# Nanobody swaps against a Fis family transcriptional regulator

Target, from Pseudoalteromonas: MTKTEKRLDKVIRVALTQACELAKEHVHEFSWLTHTADLKKLPQSLKVSCYCKELPITAEQTQLISSLIIKELSAKDLTINVKAISFLKE

Starting nanobody: EVQLLESGGGEVQPGGSLRLSCAASGFTLSDDFMSWYRQAPGKQREWVSVITDTGATFYAESVKGRFTISRDNAKNTLYLQMSSLRAEDTAVYYCVRYNSSGSGDLNARRYYWGQGTLVTVKP

Co-folded model of the target and the binder:
């Protein structure tokens, strides 16, 4: 990875770590998240998978978790399409 | 300078109601996620409610149906209307701002906490 790509990779991980901690505070059913990204094709390549202890969760819970992810990424000047955020049973 | 000034706490009987206020200055309240947290004696702080920058509201299960978060943008003030209060609602309640900036700084996310207002639900 280039120096710029290493920094971008770290920025993504910092933002998503914070979003994960906030989601755990707000939604009991939320457990953890992962992401995939092609650092050369951002922002469109960024995808986030949220793993929940039980499914389904409510539409309100989904909207809140998605809002936290979007907010934390936006704080680092990164965008994500809400459709790139998925919810899965862990 | 960012300031968050909570008020409206006090003593109330079980089943009673209180409205908490948080007067904000130094930023536009509706641009951010605004939250209420609480901390009971000897316990960790607990998230209570959030209103997003788009106006969507969310609540912890323990308060859902009893508490209502709202804001008045003209007064730059956040509210928490509490009803059907119970002994377990006794806590210091904090107004919390989630700030994000587009500066590219890795520490750009900022939390701002008020000093808190005490709510005591008496037997």
């Amino acid at each position: 990875m280039t120096k710029t790509e290493k920094r971008l990779d770290k920025v993504i991980r910092v933002a998503l770590t914070q979003a994960c901690e906030l989601a755990k505070e707000h939604v009991h059913e939320f457990s953890w998240l992962t992401h995939t990204a092609d650092l050369k094709k951002l922002p469109q390549s960024l995808k986030v998978s949220c793993y929940c202890k039980e499914l389904p969760i409510t539409a309100e819970q989904t909207q809140l978790i998605s809002s936290l992810i979007i907010k934390e990424l936006s704080a680092k000047d990164l965008t994500i399409n809400v459709k790139a955020i998925s919810f899965l049973k862990e | 300078e960012v300031q968050l000034l909570e008020s409206g706490g006090g003593e109330v009987q079980p089943g009673g109601s209180l409205r908490l206020s948080c007067a904000a200055s130094g930023f536009t309240l509706s641009d951010d996620f605004m939250s209420w947290y609480r901390q009971a004696p000897g316990k960790q702080r607990e998230w209570v409610s959030v209103i997003t920058d788009t106006g969507a509201t969310f609540y912890a299960e323990s308060v859902k149906g009893r508490f209502t978060i709202s804001r008045d943008n003209a007064k730059n003030t956040l509210y928490l209307q509490m009803s059907s209060l119970r002994a377990e609602d006794t806590a210091v309640y904090y107004c919390v701002r989630y700030n994000s900036s587009g500066s590219g700084d890795l520490n750009a996310r900022r939390y701002y906490w008020g000093q808190g207002t005490l709510v005591t639900v008496k037997p």

The site lies on the target's helices. The binder's CDR1 and CDR2 loops meet the stretch from Glu60 to Lys71, while CDR3 reaches target Val11, Gln18, Leu22, Lys71, Ala75 and Lys76. From the binder's framework, Tyr37 and Trp47 hydrogen-bond to target Glu25 and His26, and Lys64 forms a salt bridge with target Glu60.

Numbering is sequential along each chain. Every structure and outcome here is computed, and none is measured. Each step is compared with the baseline, the best design up to that point.

## Step 1: Phe33 to Leu

Binder Phe33, in CDR1, rests against target Ser67 and Lys71. With Leu in its place, the target is predicted to be engaged worse than by the baseline. No reliable pose emerges, so it is only a guess that this interface needs the ring's bulk. Phe33 stays.

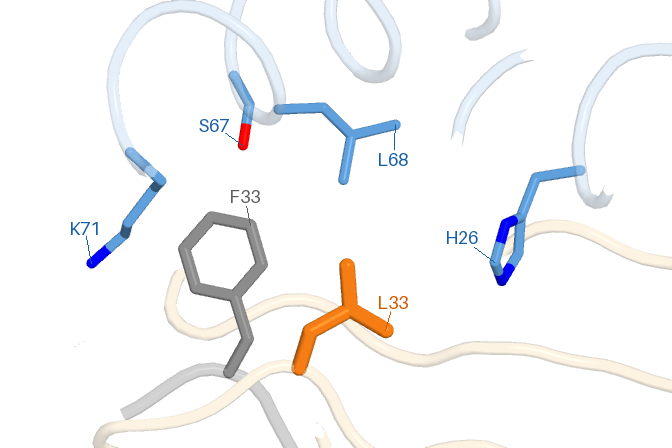
Phe33 to Leu, with the old side chain gray, the new one orange, and target His26, Ser67, Leu68 and Lys71 blue. The close-ups each come from a single predicted structure, whose polar contacts are dashed; the discussion ignores those that don't recur across predictions.

## Step 2: Ser100 to Met

Binder Ser100, in CDR3, touches target Lys71 and Ala75. Checked in silico, Met looks like a downgrade. The variant cannot be placed on the target with confidence. A longer side chain may fit poorly so close to the helix, and Ser100 is kept.

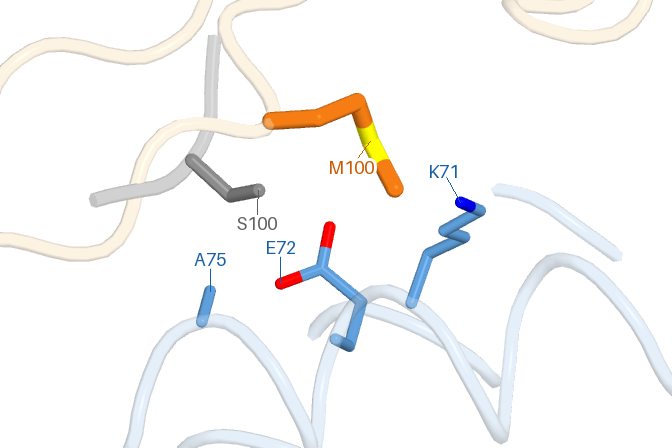
Ser100 to Met, beside target Lys71, Glu72 and Ala75.

## Step 3: Thr52 to Phe

Binder Thr52, in CDR2, has no lasting contact with the target. The computed call on Phe: far better.

The ring lies across target Leu64, Ser67 and Leu68, probably burying a nonpolar patch that Thr cannot reach. Elsewhere, binder Phe33 trades target Ser67 for Leu22, binder Leu106 picks up target Val14, and binder Tyr111 moves its hydrogen bond from target Gln18 to Glu25. Phe52 enters the baseline.

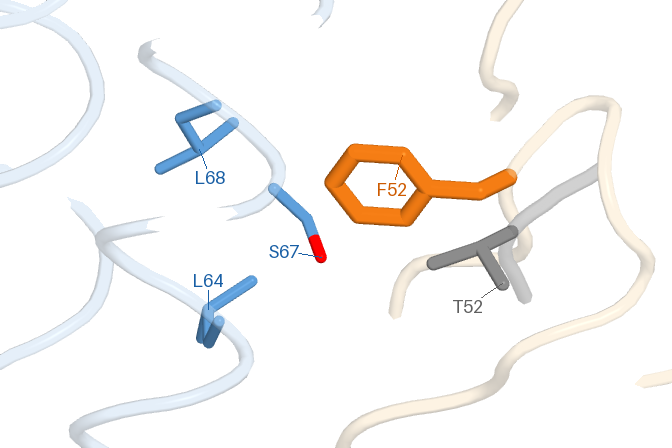
Thr52 to Phe, with target Leu64, Ser67 and Leu68.

## Step 4: Asp53 to Gln

Binder Asp53, in CDR2, forms a salt bridge with target Lys71. After the swap to Gln, the binder is expected to lose affinity relative to the baseline. Gln still touches that lysine but offers no opposite charge, and binder Ser100 loses contact with it. The charge pairing seems to matter, and Asp53 stays.

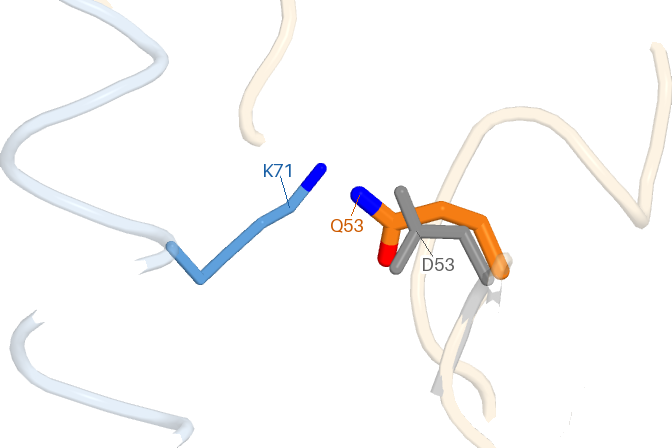
Asp53 to Gln, next to target Lys71.

## Step 5: Phe58 to His

Binder Phe58, in CDR2, sits on target Gln63 and Leu64. In the prediction, the His form performs far worse than the baseline. It yields no trustworthy pose, but a smaller, more polar ring is plausibly a poor cover for the target leucine. Phe58 is retained.

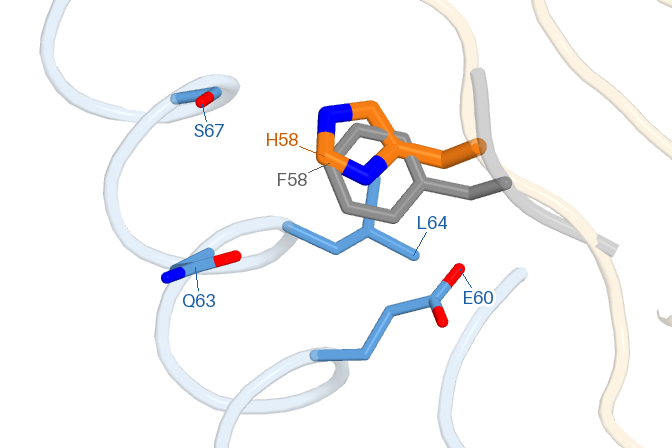
Phe58 to His, with target Glu60, Gln63, Leu64 and Ser67.

## Step 6: Ser103 to Arg

Binder Ser103, in CDR3, makes no consistent target contact. With Arg in place, modelled engagement is worse than the baseline's. Arg finds no stable partner either, although binder Arg110 gains a salt bridge to target Glu72. The contacts do not explain the loss, and the swap is dropped.

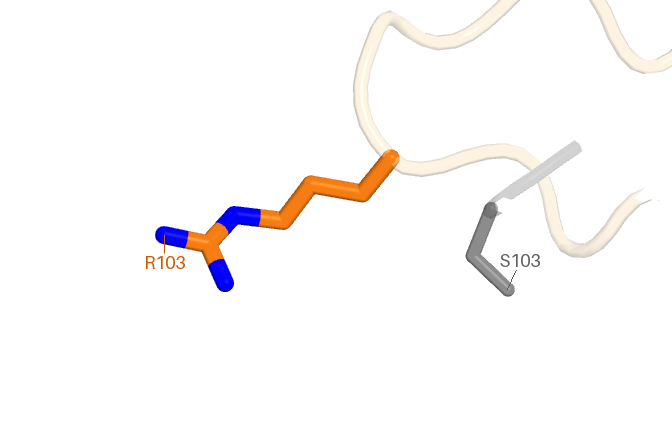
Ser103 to Arg, with the old binder laid onto the new pose and no target residue near enough to draw.

## Step 7: Phe52 to Val

Binder Phe52 covers target Leu64, Ser67 and Leu68. Tested computationally, Val looks like a large downgrade. No dependable pose is found. Val is nonpolar but short and branched like Thr, which suggests that this position needs reach as well as hydrophobicity. Phe52 stays.

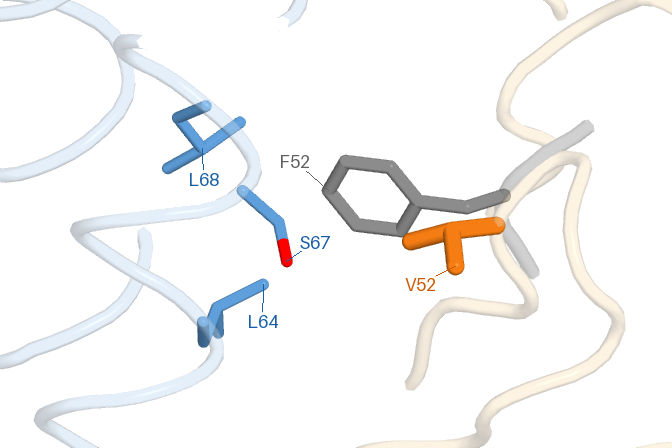
Phe52 to Val, beside target Leu64, Ser67 and Leu68.

## Step 8: Gly104 to Leu

Binder Gly104, in CDR3, has no side chain and no regular contact with the target. The predicted call on Leu: better.

Leu settles among target Lys10, Val11, Val14 and Lys76, where the valines and lysine stems offer nonpolar surface. Binder Ser100 gains a hydrogen bond to target Glu72, binder Ser101 a backbone hydrogen bond to target Lys76, and binder Leu106 a contact with target Gln18. The new side chain probably anchors the whole loop. Leu104 is carried forward.

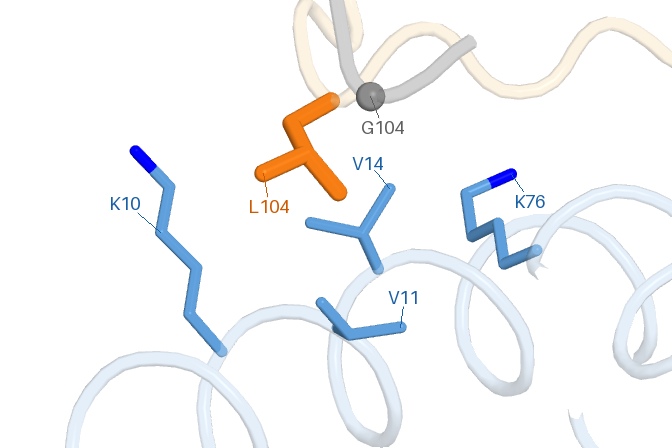
Gly104 to Leu, among target Lys10, Val11, Val14 and Lys76.

## Step 9: Phe52 to Val

In the baseline that now carries Leu104, binder Phe52 still lies on target Leu64, Ser67 and Leu68. After the swap to Val, the binder shows a predicted loss in affinity.

Val makes no lasting target contact. Binder Phe33 lets go of target Leu22, while binder Val50 picks up target His26. Short reach again seems the problem, and the penalty may be milder than in step 7 because Leu104 helps hold the pose. Phe52 is kept.

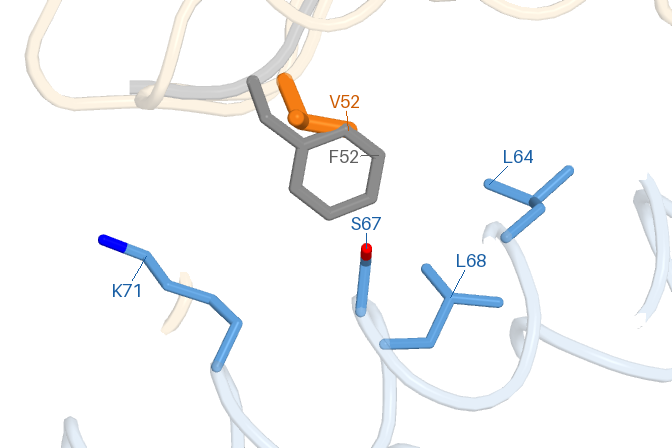
Phe52 to Val, with target Leu64, Ser67, Leu68 and Lys71.

## Step 10: Arg110 to Ile

Binder Arg110, in CDR3, leans on target Gln18 and lies near the like charge of target Lys76. The Ile form is computed to perform worse than the baseline. Ile removes the charge conflict but has no steady hold on the target. The long side chain's contact apparently outweighs any repulsion, and Arg110 stays.

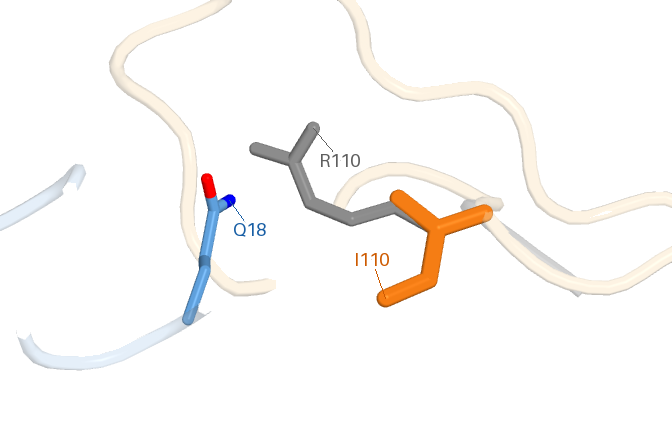
Arg110 to Ile, near target Gln18.

## Step 11: Leu106 to Lys

Binder Leu106, in CDR3, lies against target Val14, Thr17 and Gln18. With Lys in place, the target is predicted to be engaged far worse than by the baseline.

Lys finds no regular partner. The hydrogen bonds from binder Ser100 and Ser101 disappear, and binder Leu104 loses target Val11. A charge is probably costly beside this partly nonpolar surface and unsettles the loop. Leu106 remains.

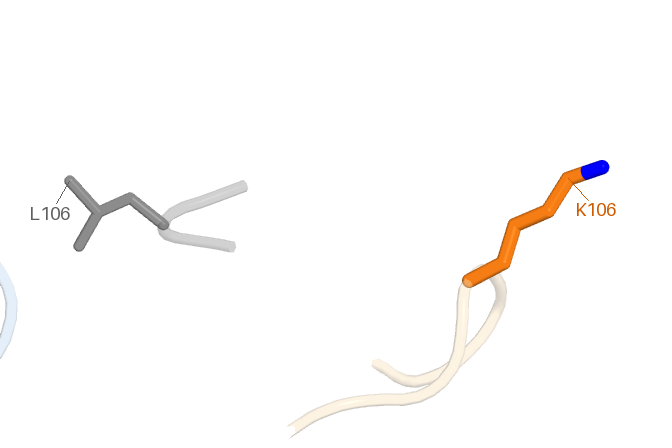
Leu106 to Lys, with the old binder overlaid on the new pose and no target residue within drawing range.

## Step 12: Leu106 to Ser

The same binder leucine, on target Val14, Thr17 and Gln18, now becomes small and polar. Checked in silico, Ser looks like a downgrade.

Ser makes no persistent contact, the hydrogen bonds from binder Ser100 and Ser101 are lost again, and binder Tyr37 no longer packs against target Glu25. A new salt bridge from binder Asp105 to target Lys10 does not compensate. The loop seems to prefer a nonpolar residue here, and Leu106 stays.

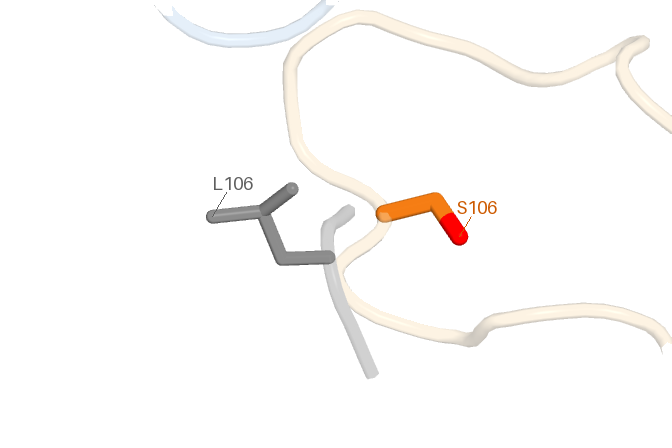
Leu106 to Ser, with the old binder superposed on the new pose and no target residue close enough to show.

## Step 13: Leu104 to Trp

Binder Leu104 touches target Lys10, Val11, Val14 and Lys76. The modelled call on Trp: far worse.

Trp rests on target Arg7 and Val11 instead. Binder Ser103 gains a backbone hydrogen bond to target Lys76, but binder Ser100 and Ser101 lose their hydrogen bonds. The indole is probably too large for the leucine's niche and shifts the loop. Leu104 is retained.

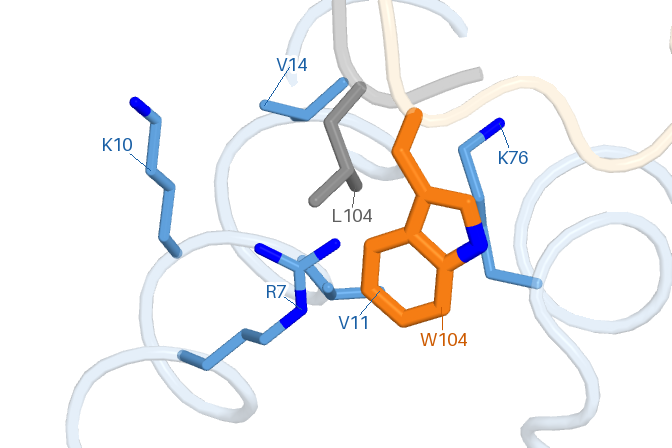
Leu104 to Trp, with target Arg7, Lys10, Val11, Val14 and Lys76.

## Step 14: Phe33 to Leu

With Phe52 and Leu104 in the baseline, binder Phe33 touches target Leu22, Leu68 and Lys71. After the swap to Leu, the binder is expected to gain affinity over the baseline.

Leu keeps only the contact with target Leu22, so contacts alone do not explain the gain. The same swap fares worse in step 1. Perhaps, once binder Phe52 covers target Leu68, a smaller neighbor fits more comfortably than another ring. Leu33 joins the baseline.

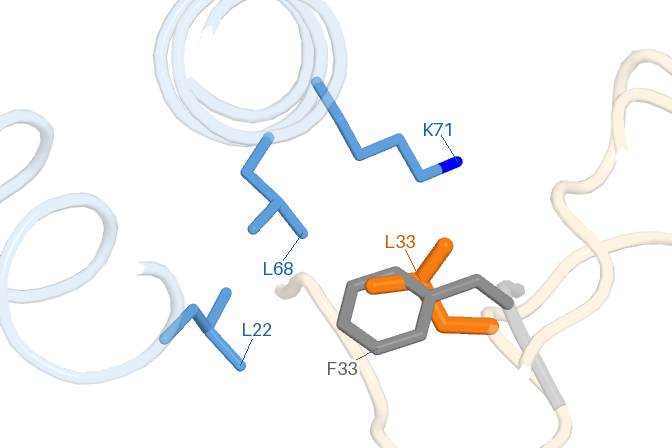
Phe33 to Leu, beside target Leu22, Leu68 and Lys71.

## Step 15: Leu106 to Val

Binder Leu106 still meets target Val14, Thr17 and Gln18. The Val form is predicted to perform on a par with the baseline. Val has no steady target contact, yet the loop's hydrogen bonds survive, unlike with Lys or Ser. Nonpolar character may matter more here than the exact packing. The baseline keeps Leu106.

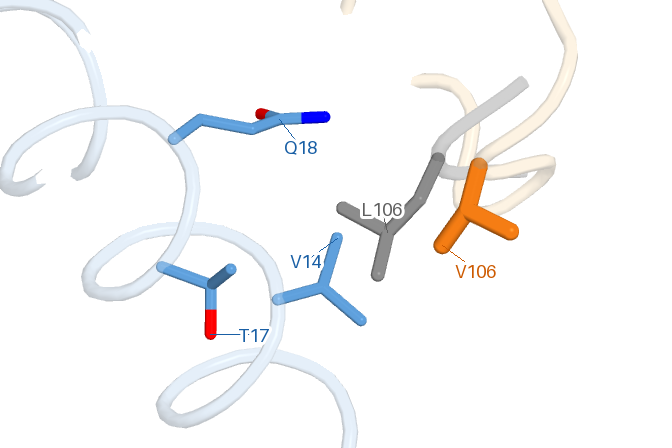
Leu106 to Val, with target Val14, Thr17 and Gln18.

## Step 16: Gly102 to Lys

Binder Gly102, in CDR3, only grazes target Ala75 and Lys76. With Lys in place, computed engagement is about as good as the baseline's. Lys forms a salt bridge with target Asp77, but exposure to water and the cost of ordering a flexible side chain may cancel the benefit. Gly102 stays.

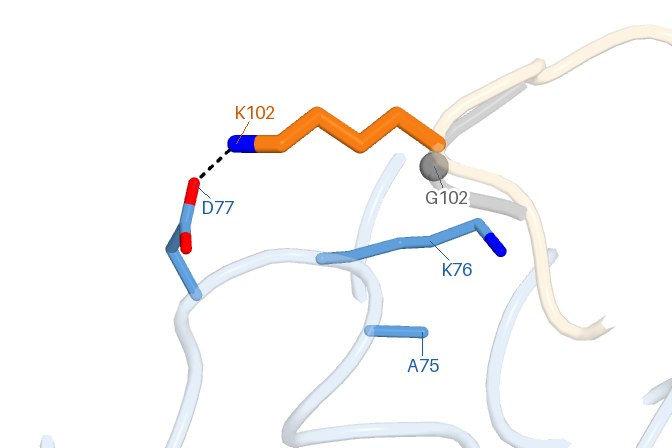
Gly102 to Lys, near target Ala75, Lys76 and Asp77.

## Step 17: Tyr98 to Asp

Binder Tyr98, in CDR3, packs against target Leu22 and Glu72 and hydrogen-bonds to the latter. Checked by computation, Asp looks like a large downgrade.

Asp gives up those contacts and puts a negative charge near target Glu72. Binder Ser100 loses target Lys71 and Glu72, and binder Ser101 loses target Lys76. Binder Trp47 gains a hydrogen bond to target His26 and binder Arg110 a salt bridge to target Glu72, but lost packing and repulsion probably dominate. Tyr98 is kept.

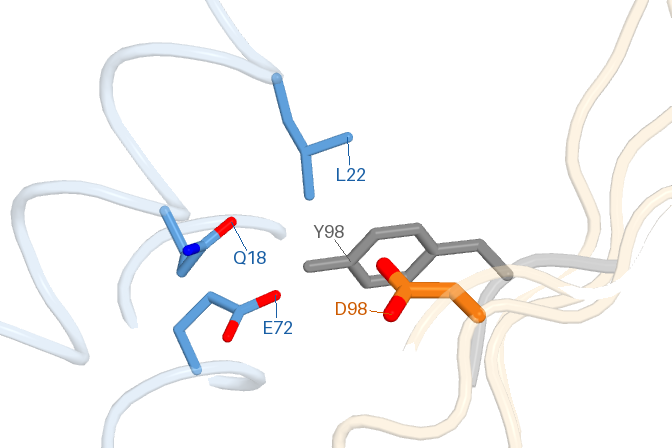
Tyr98 to Asp, with target Gln18, Leu22 and Glu72.

## The final design and what the target wants

The best design carries Phe33 to Leu, Thr52 to Phe and Gly104 to Leu. It is predicted to bind far better than the start, and its interface is modelled with confidence.

Final nanobody: EVQLLESGGGEVQPGGSLRLSCAASGFTLSDDLMSWYRQAPGKQREWVSVIFDTGATFYAESVKGRFTISRDNAKNTLYLQMSSLRAEDTAVYYCVRYNSSGSLDLNARRYYWGQGTLVTVKP

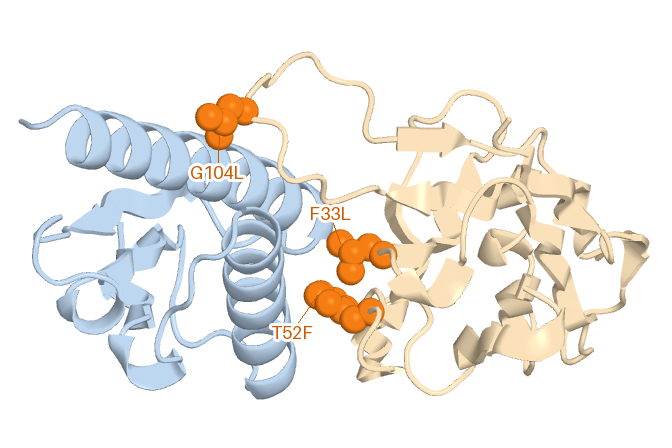
The whole final complex, with the target pale blue, the binder pale orange and the side chains that differ from the start as orange spheres.

The predictions favor nonpolar side chains sized to each patch. Around target Leu64, that means Phe at binder positions 52 and 58. Around target Val11 and Val14, it means Leu at binder position 104, with Leu or Val at 106. Binder Leu33, against target Leu22, is favored over Phe only in the design that already has Phe52 and Leu104.

They also favor matched polar partners: binder Asp53 opposite target Lys71, and binder Tyr98 and a small Ser100 hydrogen-bonded to target Glu72. Binder Arg110 is worth keeping against target Gln18.

In the binder, the predictions argue against short side chains at 52, His at 58, a bulky ring at 104, polar or charged residues at 106, Arg at 103 and an acid at 98. New salt bridges from CDR3 come with no net predicted gain in these variants, whereas every swap that breaks the hydrogen bonds from binder Ser100 and Ser101 to target Glu72 and Lys76 is predicted to bind worse.